# An antibody Fv against a PsiF repeat-containing protein

The surface covered by the starting antibody fragment (Fv) lay on two helical stretches of a PsiF repeat-containing protein from Parahaliea, where acidic and basic side chains mingled with small nonpolar patches. All structures and binding outcomes here were computed, and none should be taken as an experimental measurement.

Target sequence: MRTPAWILVSLWVLQGQTAAAEDPDVKACQRLKNSMDRYEEKRRAGGSTAQMDRWKRARQEKKDEFDDRGCRHLRGQLK

Starting Fv: VH: QVQLQESGPGLVAPSQSLSITCTVSGFKLSFRNVNWVRQPPGKGLEWLGMISSEGDLAYNSALKSRLSISKDNSKSQVFLKMNSLHTDDTARYYCARSFLQIFDYWGQGTTLTVSS VL: DIVLTQSPASLSASVGETVTITCRASGNIGNELAWYQQKQGKSPQLLVYYASNLADGVPSRFSGSGSGTQYSLKINSLQPDDFGSYYCQHHISLPLTFGGGTKLEIK

Structure prediction before any mutation:
């Protein structure tokens, strides 16, 4: 069964033109995703074992919050 | 268990101010939005406003000049203030949790009567 | 602000009947419509979101449909517990608004 990706694109375009910054839940989830991506970038760039462990735990904390807040329902709308 | 409970003064004179507190449990106010909705006796639901998980505010356009919403995350409390009360403000006042502007849990409501 | 117009304002029906309630939006809301049930003396409860998704625990005899500006809630095989008021609410943008409500009474 086809996923209605064109509906999601239409909603994002409308929100982007009129209210992209006005949806407080999308904004909060995007901030968490950006934080997770930054820790992943740090891990890919490399560091000491202690730094890598700290970055892994920090990313996991943001992922746990992302999941607890229900942000998984918004993944197609983030970035 | 997610719960929301409103408490307010019950009876207030016209021209005075209303203060209602919504106390929540079972979730963090930093993770969810809370809305205020009222219902006059025998009438429909009217959205009053919202405070977001991040502290952003939105208000009913017609009532904005009289409304103030705030919260204290550490106390799990959300506050509604309404100034310059009229008898038309007599209603049951609800707080309701939302995500993506969908109201999934409601309090039982508290009745406000505005009468001389 | 988006205005939601519900019809009918009231409706009488018998147990076992099928009823349909409508909600018309003043602009395209992209299926971002929720339905709530309010039984007499109780708080509202979520039935449907995104026009057609049933909330957890809602019986399958409830169904939502529609697109653009026209939406419907259908209740198949009415039960005694279904009598009360029904409200639509858009969730596309702030500020939020409700429809005027539909009171469903036992005939």
């Amino acid at each position: 069964m086809r996923t209605p990706a064109w509906i999601l694109v239409s909603l994002w375009v409308l929100q982007g033109q009129t209210a992209a910054a006005e949806d407080p839940d999308v904004k909060a989830c995007q901030r968490l995703k950006n934080s997770m991506d930054r820790y992943e970038e740090k891990r890919r760039a490399g560091g000491s074992t202690a730094q890598m462990d700290r970055w892994k735990r920090a990313r996991q904390e943001k992922k746990d919050e992302f999941d607890d807040r229900g942000c998984r329902h918004l993944r197609g709308q983030l970035k | 268990q997610v719960q929301l409970q409103e408490s307010g003064p019950g009876l207030v004179a016209p021209s005075q101010s209303l203060s209602i507190t919504c106390t929540v449990s079972g979730f963090k106010l930093s993770f969810r939005n809370v809305n205020w909705v009222r219902q006059p006796p025998g009438k429909g639901l009217e959205w009053l406003g919202m405070i977001s998980s991040e502290g952003d505010l939105a208000y009913n356009s017609a009532l904005k000049s009289r409304l103030s919403i705030s919260k204290d995350n550490s106390k799990s409390q959300v506050f509604l203030k309404m100034n310059s009360l009229h008898t038309d403000d007599t209603a049951r006042y609800y707080c309701a949790r939302s995500f993506l502007q969908i109201f999934d849990y409601w309090g039982q409501g508290t009745t406000l009567t505005v009468s001389s | 602000d988006i205005v939601l117009t519900q019809s009918p304002a009231s409706l009488s029906a018998s147990v076992g009947e099928t009823v349909t309630i409508t909600c018309r939006a003043s602009g395209n809301i992209g299926n971002e419509l929720a339905w709530y049930q309010q039984k007499q003396g109780k708080s509202p409860q979520l039935l449907v979101y995104y026009a057609s998704n049933l909330a957890d625990g809602v019986p399958s005899r409830f169904s939502g449909s529609g697109s653009g500006t026209q939406y419907s809630l259908k209740i198949n095989s009415l039960q005694p517990d279904d009598f009360g008021s029904y409200y639509c609410q858009h969730h596309i943008s702030l500020p939020l608004t409700f429809g005027g409500g539909t009171k469903l009474e036992i005939k």

Numbering runs sequentially along each chain. Binder residues carry the label VH (heavy chain) or VL (light chain), and unlabelled residues belong to the target. Each variant was built from, and compared with, the best design so far, called the parent sequence.

## Around Asp25 and Arg69

The first variant combined VH Asn33→Thr + VH Leu100→Arg + VL Leu94→Asn. VH Asn33 and the backbone of VH Leu100 had hydrogen-bonded to Asp25, the latter's side chain lay against Leu74, and VL Leu94 grazed Glu22 and Pro24. The variant ranked far worse, with no reliable placement on the target. Shortening a hydrogen-bonding side chain and putting charge beside Leu74 may both have contributed.

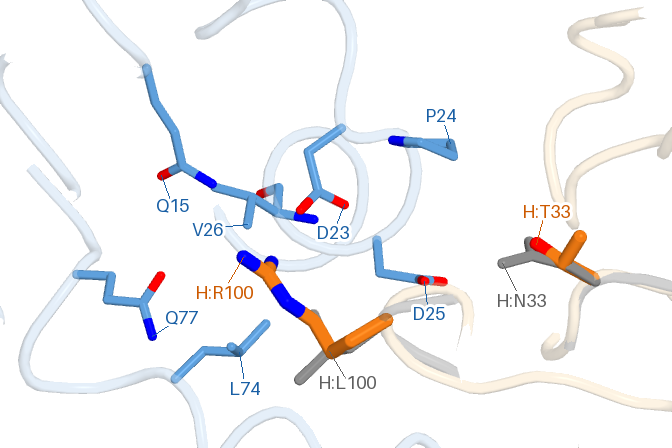
VH Leu100→Arg and VH Asn33→Thr overlaid on the parent pose near Asp25 and Leu74, with old side chains gray, new ones orange and target residues blue. Only one of the repeated predictions is pictured each time, with dashes for its possible hydrogen bonds; the discussion ignores those that don't recur across predictions.

Next came VH Phe31→His + VH Glu54→Asp + VL Glu32→Pro. VH Phe31 had rested on Glu65 and Arg69, VH Glu54 touched Ala28 and formed salt bridges with Arg31 and Arg69, and VL Glu32 had no steady partner. The modelled interaction got stronger, and this became the parent sequence. In a shifted pose, VH His31 kept the packing and added a hydrogen bond to Asp68, which a phenyl ring cannot make. VH Asp54 retained the salt bridges, VL Pro32 met Val13, and VH Phe99 and VH Asp104 reached Trp6. Any of these gains could have helped.

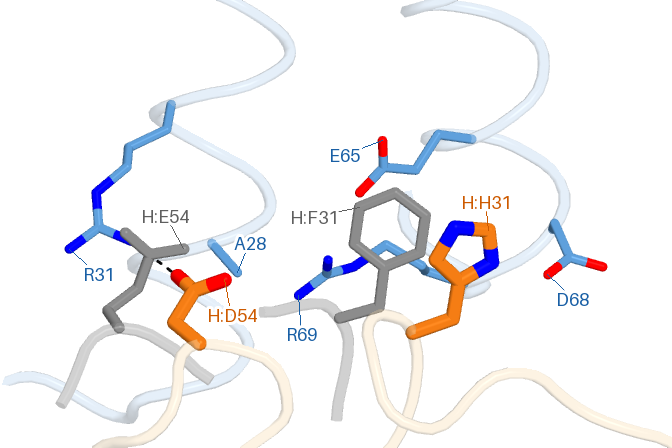
VH Phe31→His and VH Glu54→Asp with Arg31, Glu65, Asp68 and Arg69.

## The light chain and the target's N-terminal segment

In VH Ser52→Val + VL Tyr49→Leu + VL Ile92→Val, the original serine had touched Pro24 and the isoleucine brushed Gln17 and Thr18. The tyrosine packed against Trp6 and Leu8 and hydrogen-bonded to the backbone of Ala5 and Trp6. The ranking was essentially unchanged. VH Val52 stayed on Pro24, but the pose shifted, both light-chain positions disengaged, and VH Asp56 lost its salt bridge to Lys27. Those contacts apparently counted for little.

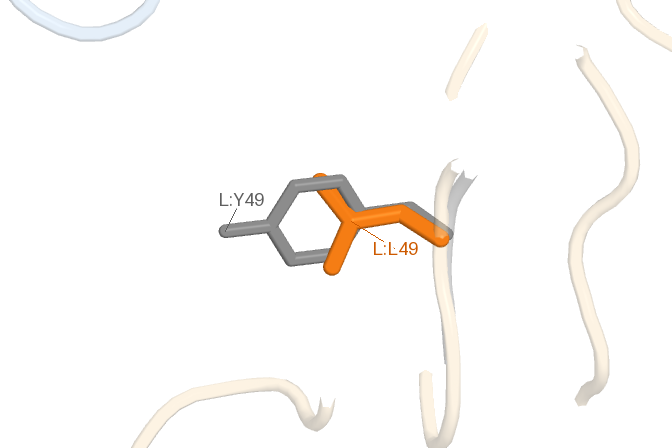
VL Tyr49→Leu, with the parent overlaid on the new pose and no target residue near enough to draw.

VH Ser30→Trp + VL Tyr50→Trp + VL Leu94→Arg altered a residue whose backbone bonded to Arg69, a ring lying on Val9 and Val13, and a leucine against Pro24. The combination was computed to be unfavorable. VH Trp30 kept the backbone bond, but VL Trp50 found no steady contact and VL Arg94 only skimmed Glu22 and Pro24. The added bulk may have driven the accompanying pose shift, which broke the bond between VH His31 and Asp68.

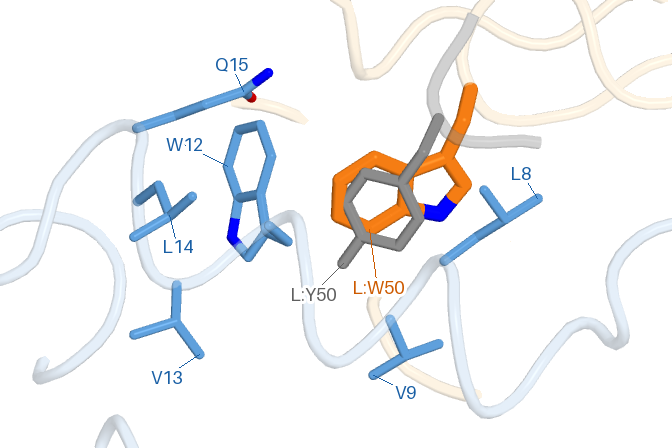
VL Tyr50→Trp beside Leu8, Val9, Trp12 and Val13.

## The heavy-chain loops from Asp23 to Arg31

VH Asp54→Glu + VH Gln101→Asn + VL Pro32→Ala changed the partner of Arg31 and Arg69, a side chain hydrogen-bonded to Asp23, and the contact with Val13. The prediction put it level with the parent sequence. VH Glu54 made the same salt bridges, suggesting that either acid suited this spot. The shorter VH Asn101 hardly reached Asp23 and VL Ala32 left Val13, at no evident net cost.

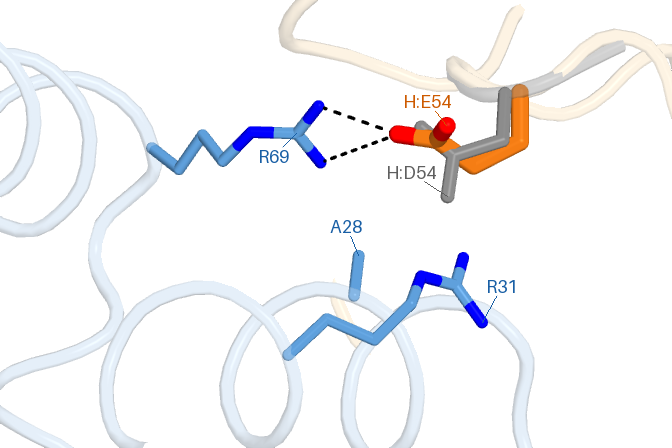
VH Asp54→Glu with Ala28, Arg31 and Arg69.

Before VH Ser53→Arg + VH Asp54→Val + VL Asp56→Thr, the serine had hydrogen-bonded to Arg69, VH Asp54 paired with Arg31 and Arg69, and VL Asp56 touched Ala5. This variant came out far behind in the prediction and had no dependable pose. Removing an acid while adding a positive charge beside the target's arginines plausibly turned attraction into repulsion.

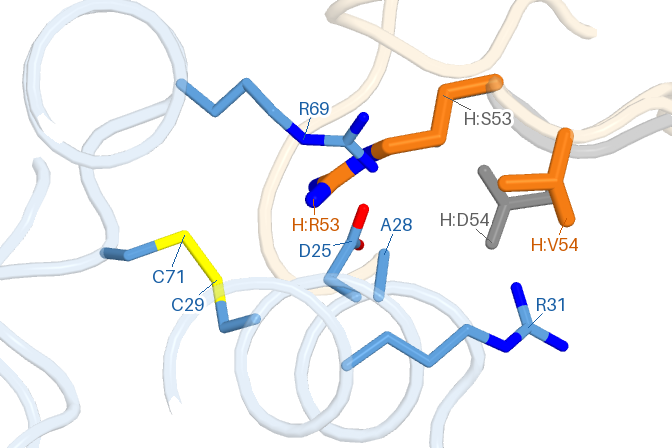
VH Ser53→Arg and VH Asp54→Val overlaid on the parent pose near Arg31 and Arg69.

VH Asn33→Ser + VH Leu100→Arg + VL Tyr49→Phe revisited the residues bonded to Asp25 and removed the hydroxyl from the ring lying on Trp6 and Leu8. The modelled interaction got much weaker, leaving the placement uncertain. Since VL Tyr49 had already proved replaceable, the heavy-chain mutations were the likelier cause.

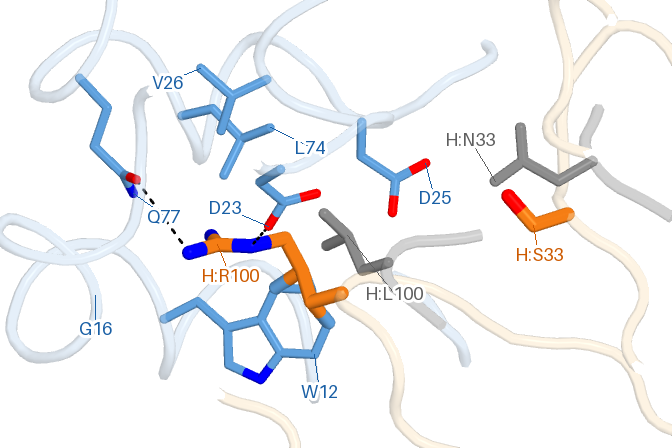
VH Leu100→Arg and VH Asn33→Ser near Asp25, Val26 and Leu74.

## The stretch from Glu65 to Leu74

Another variant carried VH Arg32→His + VH Gln101→Tyr + VL Gly30→Asn + VL Asn53→Ser. VH Arg32 had packed on Arg69 and bonded to the backbone of Asp68 and Arg69, while VH Gln101 bonded to Asp23. The light-chain residues only grazed Gln17 and Leu8. The set was computed to be favorable and became the parent sequence. With the pose shifted, VH His32 hydrogen-bonded to Asp68, VH Tyr101 lay against Pro24, and neither light-chain position held a contact. Aromatic rings pack well on proline, and histidine may have eased the crowding of positive charge near Arg69, although neither mutation was tested alone.

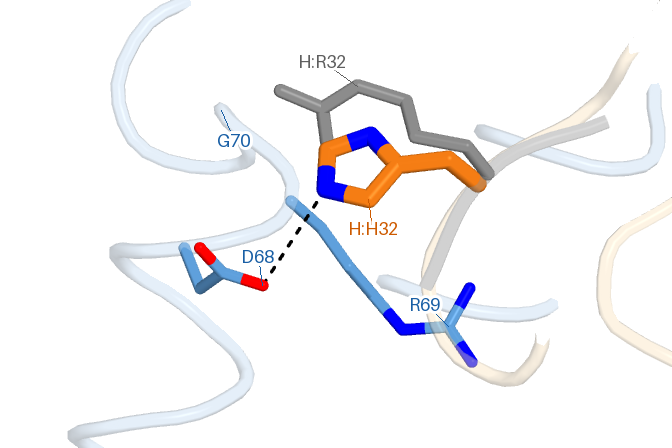
VH Arg32→His beside Asp68, Arg69 and Gly70.

VH Ser30→Tyr + VH His31→Val + VH His32→Arg + VH Phe99→Lys replaced the serine whose backbone bonded to Arg69, the histidines bonded to Asp68, and a ring nestled among Asp25, Cys29, Arg69, Gly70 and Leu74. It ranked far worse, and no trustworthy pose emerged. Valine cannot supply a side-chain hydrogen bond, and lysine was probably a poor substitute for the ring's broad nonpolar face.

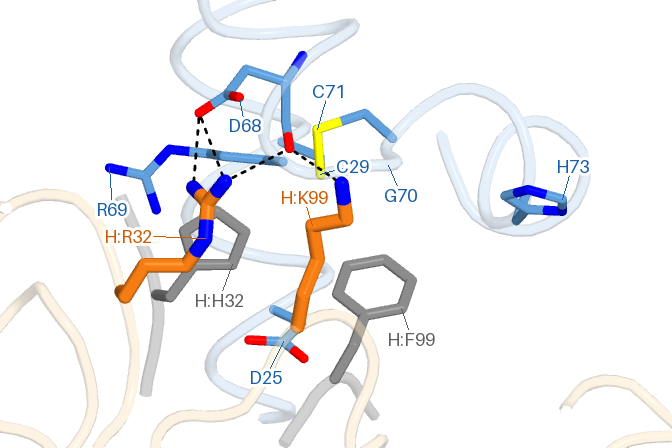
VH Phe99→Lys and VH His32→Arg near Asp25, Cys29, Asp68 and Arg69.

In VH Ser30→Ile + VH Ser53→Arg + VH Asp54→Gln + VH Phe99→Trp, the serines had bonded to Arg69, the aspartate paired with Arg31, and the phenylalanine sat between Asp25 and Gly70. The result was computed to be strongly unfavorable, without a credible pose. The loop facing the target's arginines had again become more positive, and tryptophan may also have been too large.

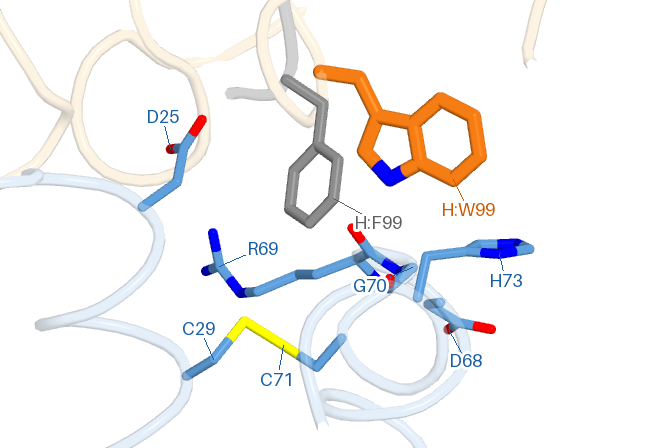
VH Phe99→Trp near Asp25, Cys29, Arg69 and Gly70.

VH Ser53→Thr + VH Phe99→His + VH Leu100→Pro altered the hydroxyl bonded to Arg69 and the neighboring residues covering Asp25 and Leu74. The variant fell far behind in the prediction and could not be placed reliably. Proline lacks a backbone NH to donate to Asp25, and histidine made the ring more polar; either might have mattered.

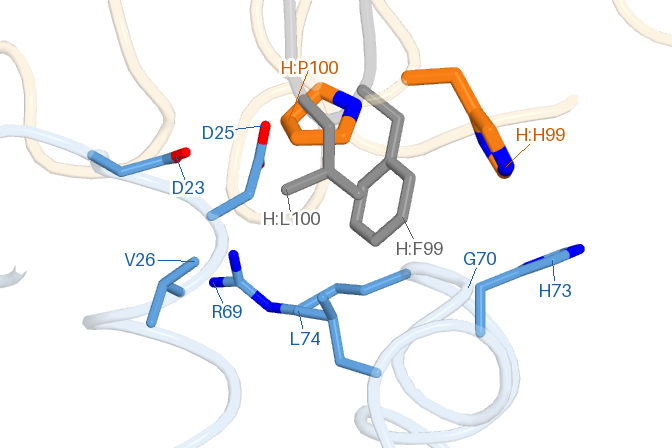
VH Phe99→His and VH Leu100→Pro overlaid on the parent pose near Asp25, Gly70 and Leu74.

VH His31→Asn + VH His32→Asn + VH Asp56→Trp + VH Phe99→Tyr changed the partners of Asp68, the salt bridge to Lys27, and the ring on Cys29 and Gly70. It ranked about the same, so the parent sequence stayed. The pose, however, was different. The asparagines held no steady contact, VH Trp56 covered Glu65, Asp68 and Arg69, and VH Tyr99 packed on Arg57 and Glu61 while bonding to the backbone of Ala58. The tie therefore did not show that tyrosine fitted the original site.

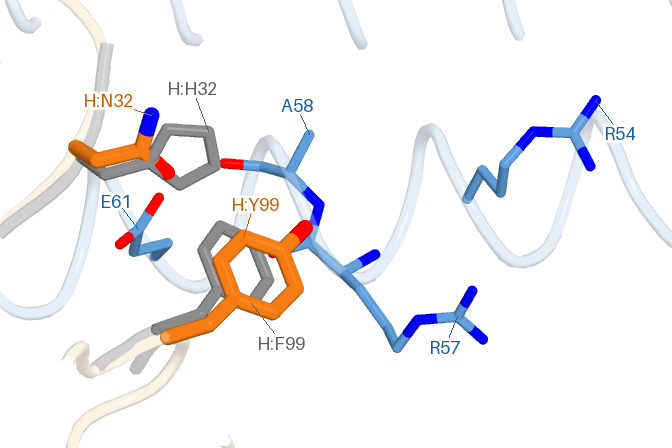
VH Phe99→Tyr and VH His32→Asn with Arg57, Ala58 and Glu61, the parent overlaid on the new pose.

## Pro24 and the surrounding loops

Of the residues changed in VH Ser52→Thr + VH Ala58→Ser + VL Ser93→Asn, only VH Ser52 had steadily touched the target, at Pro24. This variant came out ahead in the prediction and became the parent sequence. The pose shifted, but VH Thr52 still lay on Pro24 and the other positions stayed unengaged. The contacts did not explain the gain, especially as the similarly shaped valine had brought none in an earlier combination.

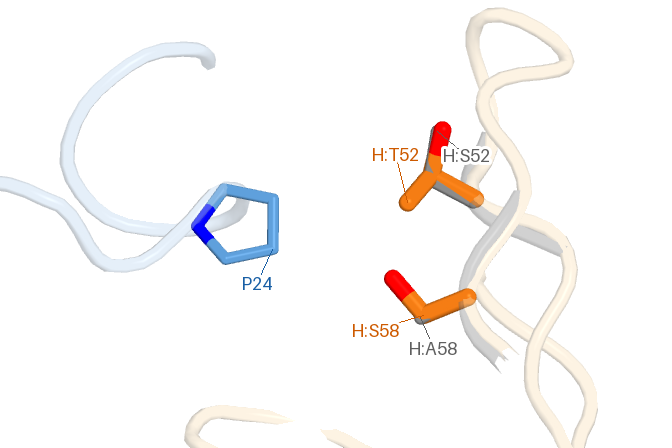
VH Ser52→Thr and VH Ala58→Ser with Pro24, the parent overlaid on the new pose.

VH Ser53→Arg + VH Phe99→Met + VH Asp104→Asn + VH Tyr105→Trp replaced the serine bonded to Arg69, the ring on Cys29 and Gly70, and residues without steady contacts. The modelled interaction became much weaker, with no convincing pose. Arginine again faced Arg69, and flexible methionine may have filled the ring's place poorly.

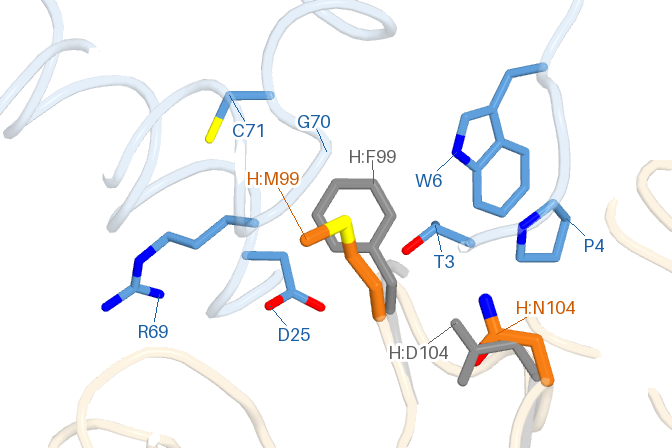
VH Phe99→Met and VH Asp104→Asn overlaid on the parent pose near Trp6, Asp25 and Gly70.

VH Ser30→Thr + VH His31→Tyr + VH His32→Arg + VH Tyr101→Pro changed the loop bonded to Asp68 and Arg69, along with the ring on Asp23 and Pro24. It ranked far worse and lacked a reliable placement. Earlier parents had accommodated VH Arg32, so losing the histidines together, or constraining the other loop with proline, seemed a likelier cause than arginine alone.

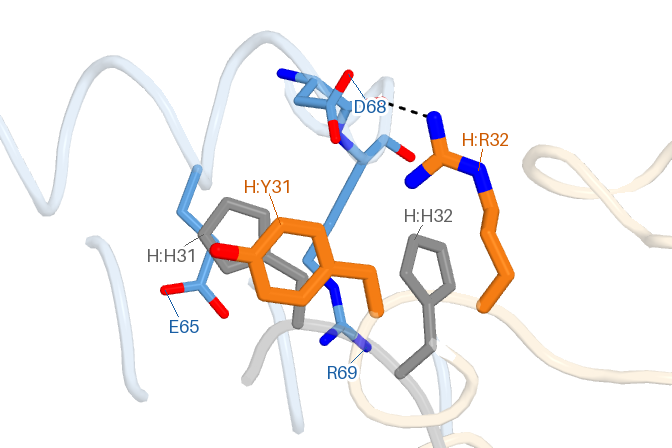
VH His31→Tyr and VH His32→Arg near Glu65, Asp68 and Arg69.

## The interface as a whole

The best design was the variant that introduced VH Thr52. It ranked far better than the start, with moderate confidence in its predicted interface.

Final Fv: VH: QVQLQESGPGLVAPSQSLSITCTVSGFKLSHHNVNWVRQPPGKGLEWLGMITSDGDLSYNSALKSRLSISKDNSKSQVFLKMNSLHTDDTARYYCARSFLYIFDYWGQGTTLTVSS VL: DIVLTQSPASLSASVGETVTITCRASGNINNPLAWYQQKQGKSPQLLVYYASSLADGVPSRFSGSGSGTQYSLKINSLQPDDFGSYYCQHHINLPLTFGGGTKLEIK

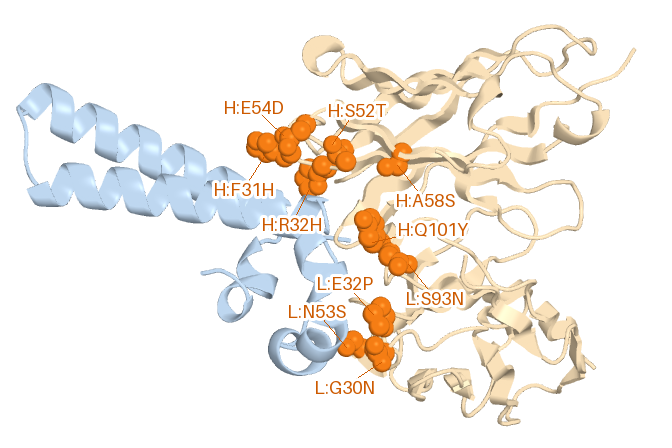
The final complex, with the target pale blue, the binder pale orange and side chains differing from the start as orange spheres.

The predictions favored an interface carried by the heavy chain, though mutations always came in groups and individual preferences remained inferences. Asp68 was served by hydrogen bonds from VH His31 and VH His32, Arg69 by the small hydroxyl side chain of VH Ser53 and the backbone at VH 30 and 31, and Arg31 by an acid at VH 54. Asp25 took hydrogen bonds from VH Asn33 and the backbone of VH Leu100. Nonpolar packing came from VH Phe99 over Cys29 and Gly70, VH Leu100 on Leu74, and VH Thr52 and VH Tyr101 on Pro24.

The predictions argued against arginine at VH 53 or 100, a neutral residue at VH 54, shortening VH Asn33, and proline at VH 100 or 101. They also favored keeping VH Phe99, since every variant that replaced it lost or changed the pose.